The target was an acyl-CoA thioester hydrolase, an enzyme that cleaves acyl-CoA into a free acid and coenzyme A. The site spanned strands and loops, and combined nonpolar side chains with several basic ones.

Target sequence: MGETSDPRGDLTVRTIAMPADTNANGDIFGGWVMSQMDQAGGIAGVDQAQGRVVTVAVDAMTFIRPVRVGDVLCVYTRVESVGRTSMKIQVEAWARRFRTKLREKVTEATFTFVAIDDDGRPRRLPKPEPESSSPEP

Starting nanobody, numbered sequentially along its chain: QVQLVETGGGLVQPGGSLKLSCAASGSISSIYQMGWYRQAPGKQRELVATMFSYGITYSEDSVKGRFTISRDNAKNTVYLQMNSLKPEDTAVYYCNADPSILTDEDYWGQGTQVTVSS

The two are predicted to dock like this:
Amino acid sequence: MGETSDPRGDLTVRTIAMPADTNANGDIFGGWVMSQMDQAGGIAGVDQAQGRVVTVAVDAMTFIRPVRVGDVLCVYTRVESVGRTSMKIQVEAWARRFRTKLREKVTEATFTFVAIDDDGRPRRLPKPEPESSSPEP
Amino acid sequence: QVQLVETGGGLVQPGGSLKLSCAASGSISSIYQMGWYRQAPGKQRELVATMFSYGITYSEDSVKGRFTISRDNAKNTVYLQMNSLKPEDTAVYYCNADPSILTDEDYWGQGTQVTVSS
Repeated sequence: MGETSDPRGDLTVRTIAMPADTNANGDIFGGWVMSQMDQAGGIAGVDQAQGRVVTVAVDAMTFIRPVRVGDVLCVYTRVESVGRTSMKIQVEAWARRFRTKLREKVTEATFTFVAIDDDGRPRRLPKPEPESSSPEP
Repeated sequence: QVQLVETGGGLVQPGGSLKLSCAASGSISSIYQMGWYRQAPGKQRELVATMFSYGITYSEDSVKGRFTISRDNAKNTVYLQMNSLKPEDTAVYYCNADPSILTDEDYWGQGTQVTVSS
């Protein structure tokens, strides 16, 4: 997938990259970016599942550009597919650079979430509403 | 809405000092970052120094050690202390305030001229 000028999906998380998340060179750890992406995917997953979800896989993770302290990490989510108990959610992380005020894609991945019940067992997802009954802006 | 008023520009000899002030008014109780950009004739506007809401400052390498950004929270004012000025520092200096990470909206002052010349 090539880089575009606009993010795909819904803006789900905005957060400032903080000094506590850096290495000695002032670069933000990739693990912190991944955690923000997982949090955003989880938010989208809870909404889709109407309940609890857990992350079970992350694939096609691509680190494109670094994030720097002071950048605003903007994480976009899009539900790619919905199975019986699982969902694939495309997650893109973009940085709004504090120096230029412009956004650049920094990371993308596909996260797989599973809906679970109160006992932590997989739960069947609600069936999607028919498209004709879902007014879109 | 935020209004920014810059003061302190002027003509100064090489090696001299100036202190720029930027007073902000309006709904700015929570600002993500506030700082200074400059633009020399024929060049793109560039960041000089900025201060984030959490107290960390950043200065470009070309001015590090010579320029110091500071903030008076009670007055909603940021300052740029400019020491050891060089002819290369000649530019219009703009104050910028970015009030929230929730939007991409930010605010700019009208600019103040700094000229470093014999």

All structures and outcomes were computed predictions, and nothing was measured in a laboratory. Each round edited the baseline, meaning the best nanobody so far.

Round 1 made Y58->N in CDR2, where the tyrosine lay against target F98. Predicted affinity fell sharply. The variant could not be placed reliably on the target, so its contacts were uncertain, but a small polar amide was probably a poor substitute for a ring beside F98.

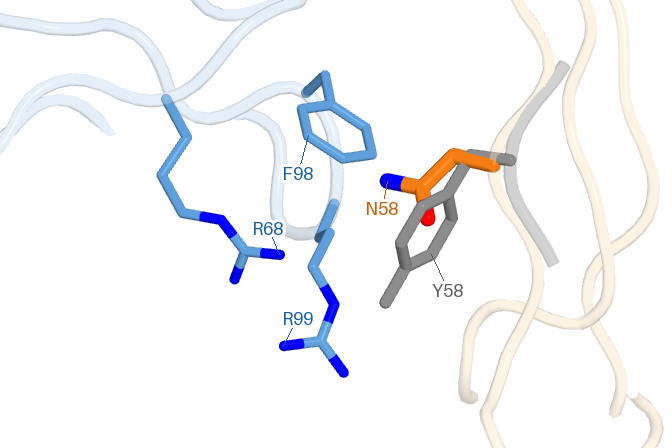
Y58->N is overlaid on the earlier pose near target R68, F98 and R99, with the old side chain gray, the new one orange and target residues blue. The close-ups each come from a single predicted structure, whose polar contacts are dashed; some don't hold up in repeat predictions, and the text doesn't count them.

In round 2, D106->T replaced a CDR3 aspartate that only grazed target K101. The variant was predicted to bind more tightly and became the baseline. T106 made marginal contact with target R96 and K101, while binder Q33 and D98 gained contacts with K101, and a backbone hydrogen bond to target R14 shifted from binder L102 to T103. The benefit may therefore have been indirect.

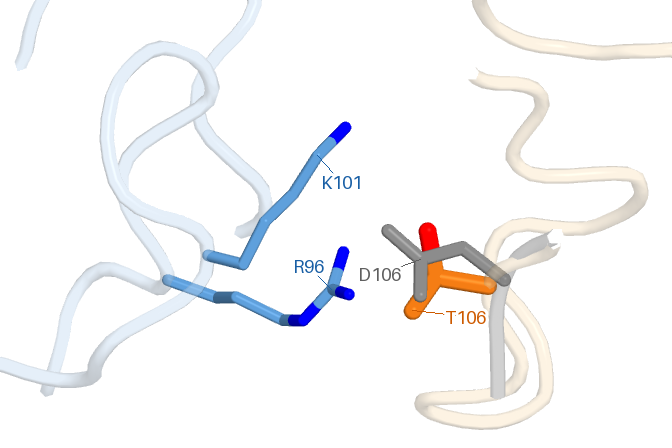
D106->T is shown beside target R96 and K101.

Round 3 introduced Y54->F in CDR2, whose tyrosine rested on target I16 and M18. Computed binding went up greatly, and the edit was carried forward. F54 kept both contacts and also reached target P19 and V69, suggesting that without its hydroxyl the ring settled better into this nonpolar patch.

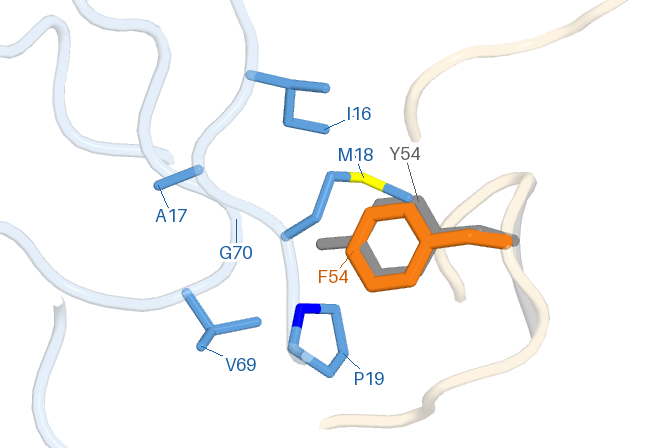
Y54->F is shown with target I16, M18, P19 and V69.

Round 4 tested Y32->W in CDR1. The tyrosine touched target I16 and V72 and hydrogen-bonded to the backbone of target G70. The edit was predicted to weaken binding. Tryptophan retained only the I16 contact, perhaps because its larger ring fitted poorly and lacked the hydroxyl.

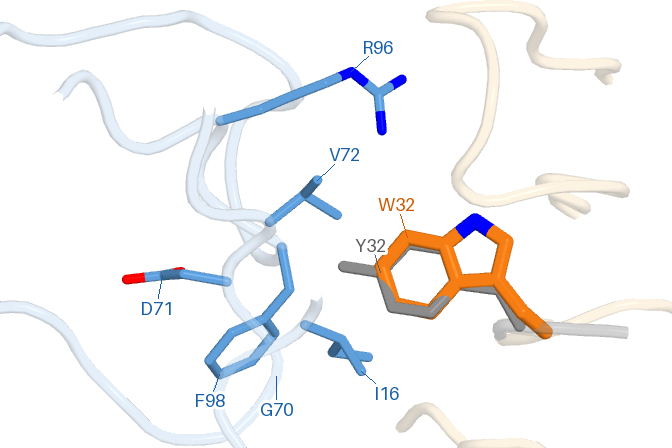
Y32->W is shown near target I16, G70 and V72.

In round 5, D104->A removed a CDR3 carboxylate that formed salt bridges with target R14, R96 and R103. The residue also lay against R96 and bonded to it through its backbone. Predicted affinity fell. Alanine merely brushed R96, and the loss of charge pairing was the likely cause.

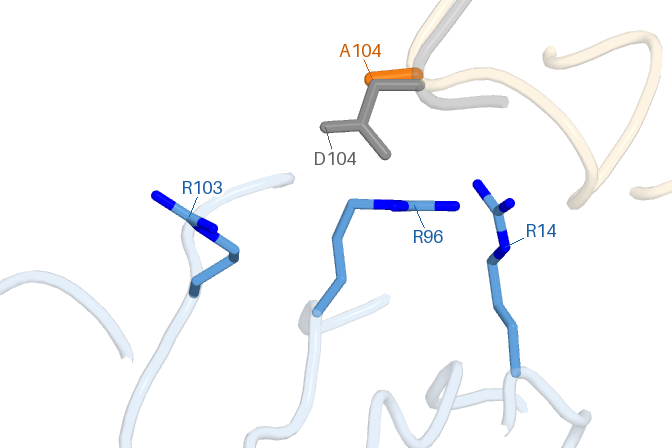
D104->A is shown among target R14, R96 and R103.

Round 6 made I101->H in CDR3, where isoleucine contacted target T15, I16 and V72 and its backbone hydrogen-bonded to target R14. This was predicted to strengthen binding, and H101 joined the baseline. Histidine made the same contacts, which left the gain unexplained.

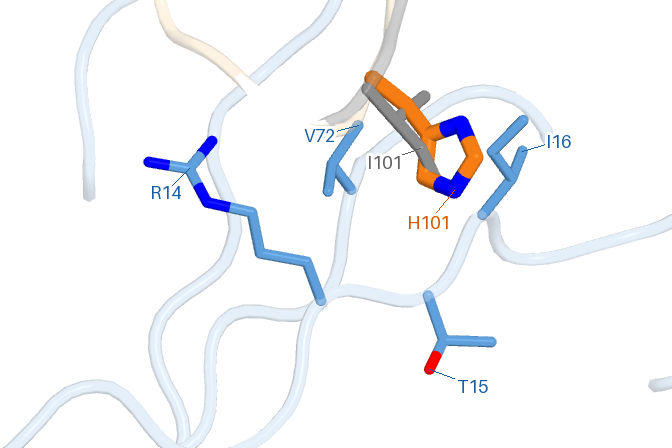
I101->H is shown with target R14, T15, I16 and V72.

Round 7 applied N96->R to a CDR3 asparagine that hydrogen-bonded to target K101. Computed binding went down. The binder's new arginine touched K101 and brought positive charge close to both it and the target's own R96, while binder Y37 lost its hydrogen bonds to the target backbone at F98 and R99. Repulsion was a plausible reason.

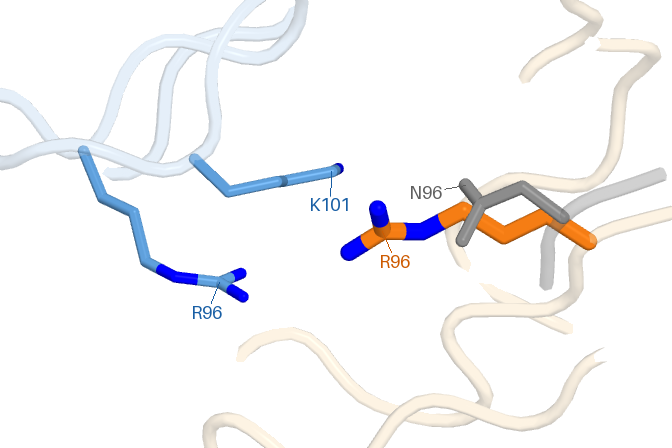
The binder edit N96->R is shown beside target R96 and K101.

In round 8, Q33->E changed a CDR1 glutamine that leaned on target F98. The variant was predicted to bind far more weakly. E33 formed a salt bridge with target K101 but left F98, and binder T106 and W108 lost contact with K101. The new ion pair may not have repaid the lost packing and the cost of desolvating a charge.

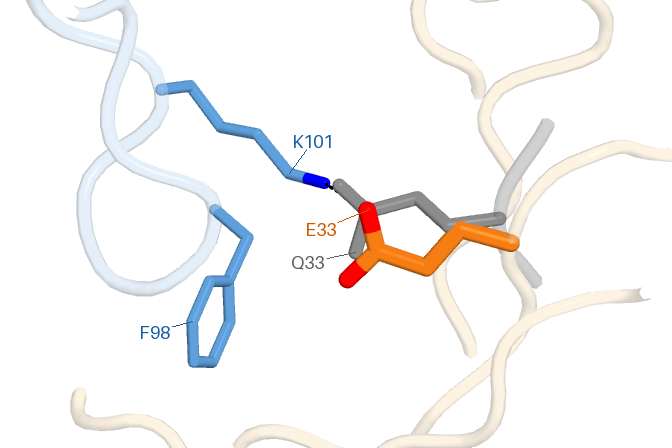
Q33->E is shown with target F98 and K101.

Round 9 tried Y32->G, removing the side chain that met target I16, V72 and the G70 backbone. Predicted affinity fell steeply. Glycine held no consistent contact, and binder Q33, H101 and T106 also lost packing, so the ring probably supported its neighbors as well.

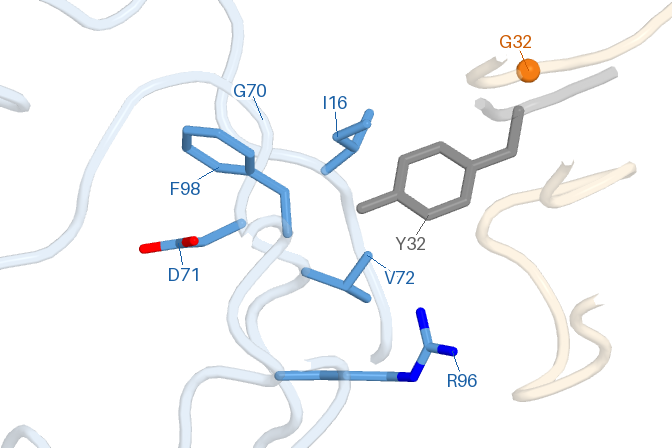
Y32->G is shown near target I16, G70 and V72.

Round 10 made F54->R at the ring covering target I16, M18, P19 and V69. The edit was predicted to weaken binding greatly. Arginine found no lasting contact, consistent with a charged side chain being unsuited to a hydrophobic surface.

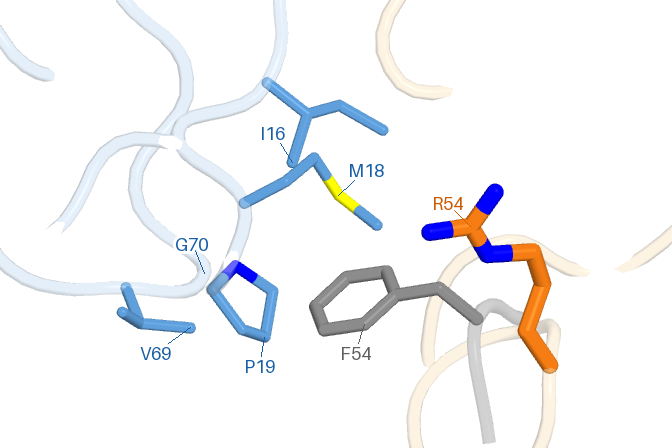
F54->R is shown with target I16, M18, P19 and V69.

In round 11, L102->A shortened a CDR3 residue whose backbone, in this baseline, again hydrogen-bonded to target R14. Computed binding went down. The bond survived and no other contact changed, so the contacts did not account for the decline.

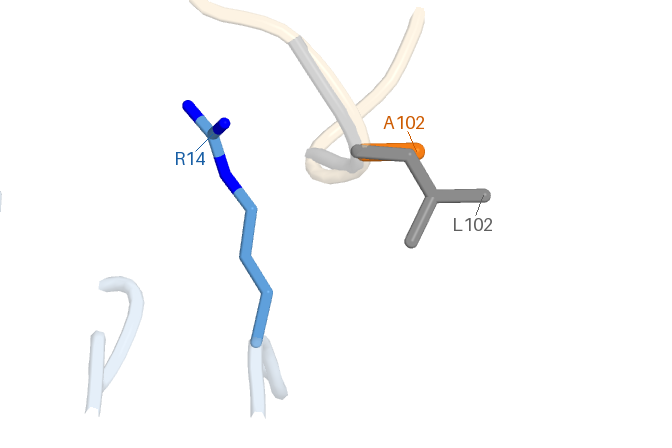
L102->A is shown beside target R14.

Round 12 tested Y32->M, exchanging the ring that engaged target I16, V72 and G70 for a flexible chain. The variant was predicted to bind more weakly. Like tryptophan, methionine kept only I16. That remaining contact might explain why both cost less than glycine, though neither reproduced tyrosine's fit or hydrogen bond.

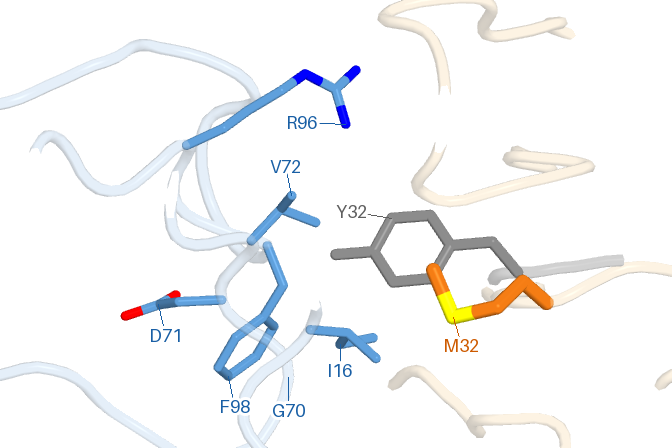
Y32->M is shown near target I16, G70 and V72.

In round 13, D104->E lengthened the acid that paired with target R14, R96 and R103. Predicted affinity fell. Glutamate still lay against R96 but kept a salt bridge only with R103. Together with the alanine result, this suggested that the position of the charge mattered as well as its presence.

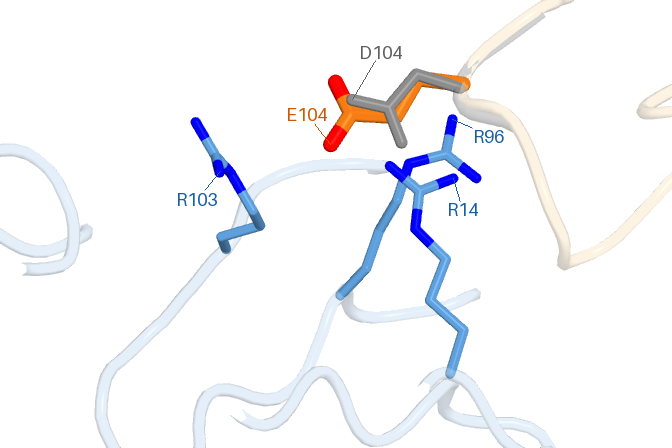
D104->E is shown among target R14, R96 and R103.

Round 14 introduced Y58->W at the tyrosine adjoining target F98. Computed binding was essentially unchanged, and the baseline kept tyrosine. Tryptophan touched both F98 and target R99, while binder D98 and D104 gave up some contact. Given the asparagine result, an aromatic ring appeared to be the main requirement here.

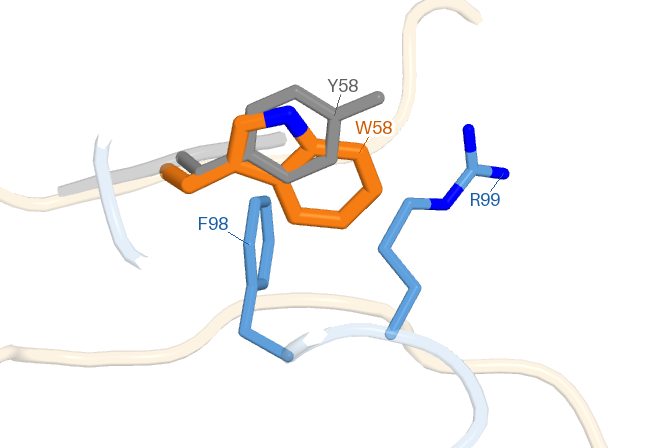
Y58->W is shown with target F98 and R99.

Round 15 made F52->H in CDR2, where phenylalanine sat against target G70 and F98. Predicted affinity fell by a wide margin. Histidine kept both contacts and added a hydrogen bond to the G70 backbone, but binder Y37 lost its bonds to target F98 and R99 and its contact with target K101. A more polar ring may have disturbed the surrounding fit.

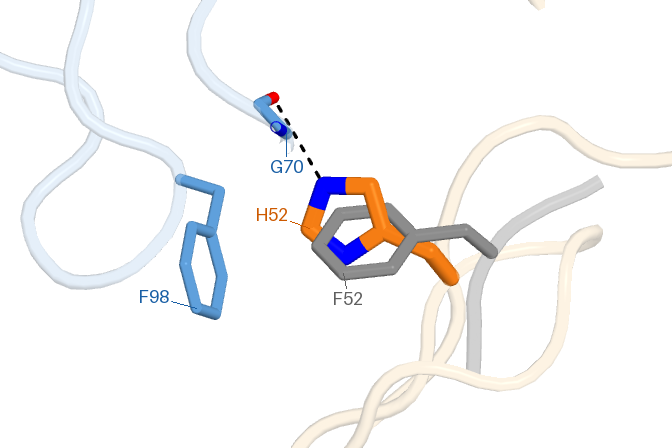
F52->H is shown beside target G70 and F98.

In round 16, F52->Y added a hydroxyl to the same ring next to target G70 and F98. The variant was predicted to bind much more weakly. Tyrosine also bonded to the G70 backbone, but both it and binder T50 lost contact with F98. Both substitutions pointed to a preference for a wholly nonpolar ring, even over an extra hydrogen bond.

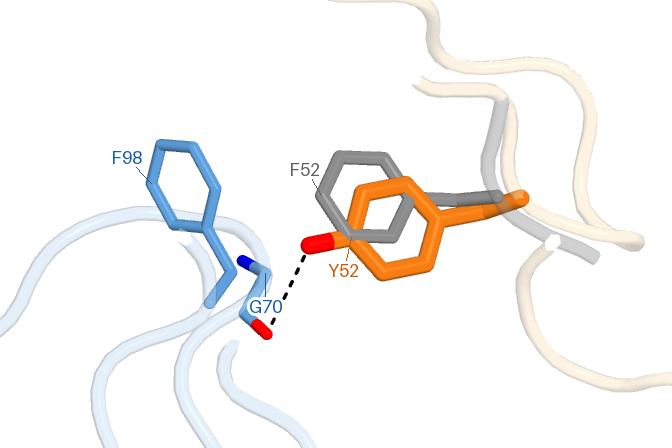
F52->Y is shown beside target G70 and F98.

Round 17 applied H101->E to the histidine that touched target T15, I16 and V72 and bonded through its backbone to target R14. Computed binding went down. Glutamate kept all but the T15 contact, and binder Q33 parted from target F98. A carboxylate may have suited this largely nonpolar spot less well, despite the nearby arginine.

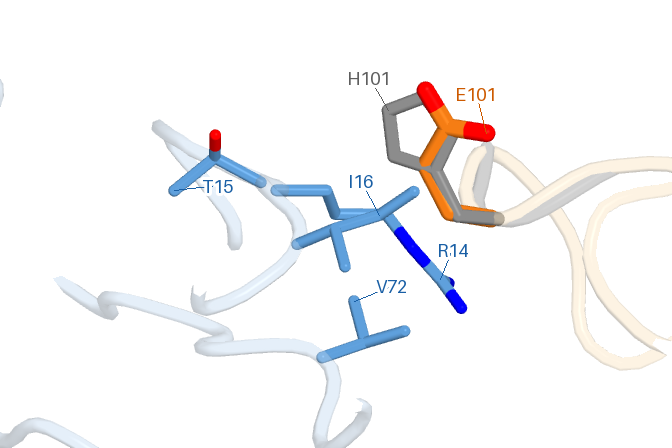
H101->E is shown with target R14, T15, I16 and V72.

The best design overall was the baseline set in round 6, carrying Y54->F + I101->H + D106->T. It was predicted to bind far more tightly than the starting nanobody, and its interface was modelled with confidence.

Final sequence: QVQLVETGGGLVQPGGSLKLSCAASGSISSIYQMGWYRQAPGKQRELVATMFSFGITYSEDSVKGRFTISRDNAKNTVYLQMNSLKPEDTAVYYCNADPSHLTDETYWGQGTQVTVSS

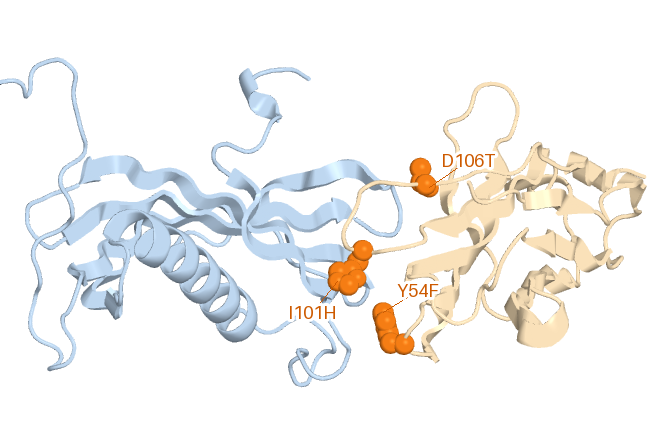
The final complex is shown with the target pale blue, the binder pale orange and the side chains of Y54->F + I101->H + D106->T as orange spheres.

On the target's nonpolar surface, the predictions favored a binder with well-matched rings: phenylalanine at 54 over target I16, M18, P19 and V69, phenylalanine at 52 and tyrosine or tryptophan at 58 against target F98, and tyrosine at 32 to combine packing with a bond to target G70. In CDR3 they favored the short acid D104 facing the target's arginines, along with asparagine at 96, histidine at 101, leucine at 102 and threonine at 106. Binder Y37, E60 and D98 also supplied polar contacts but were never varied.

The predictions disfavored polar or charged groups at binder 52 and 54, loss of the ring at 32 or 58, and positive charge at binder 96. Although the site was rich in basic residues, acids were not favored everywhere: glutamate at 33, 101 or 104 lowered predicted affinity, and a new salt bridge or hydrogen bond was no assurance of a gain when existing packing was lost.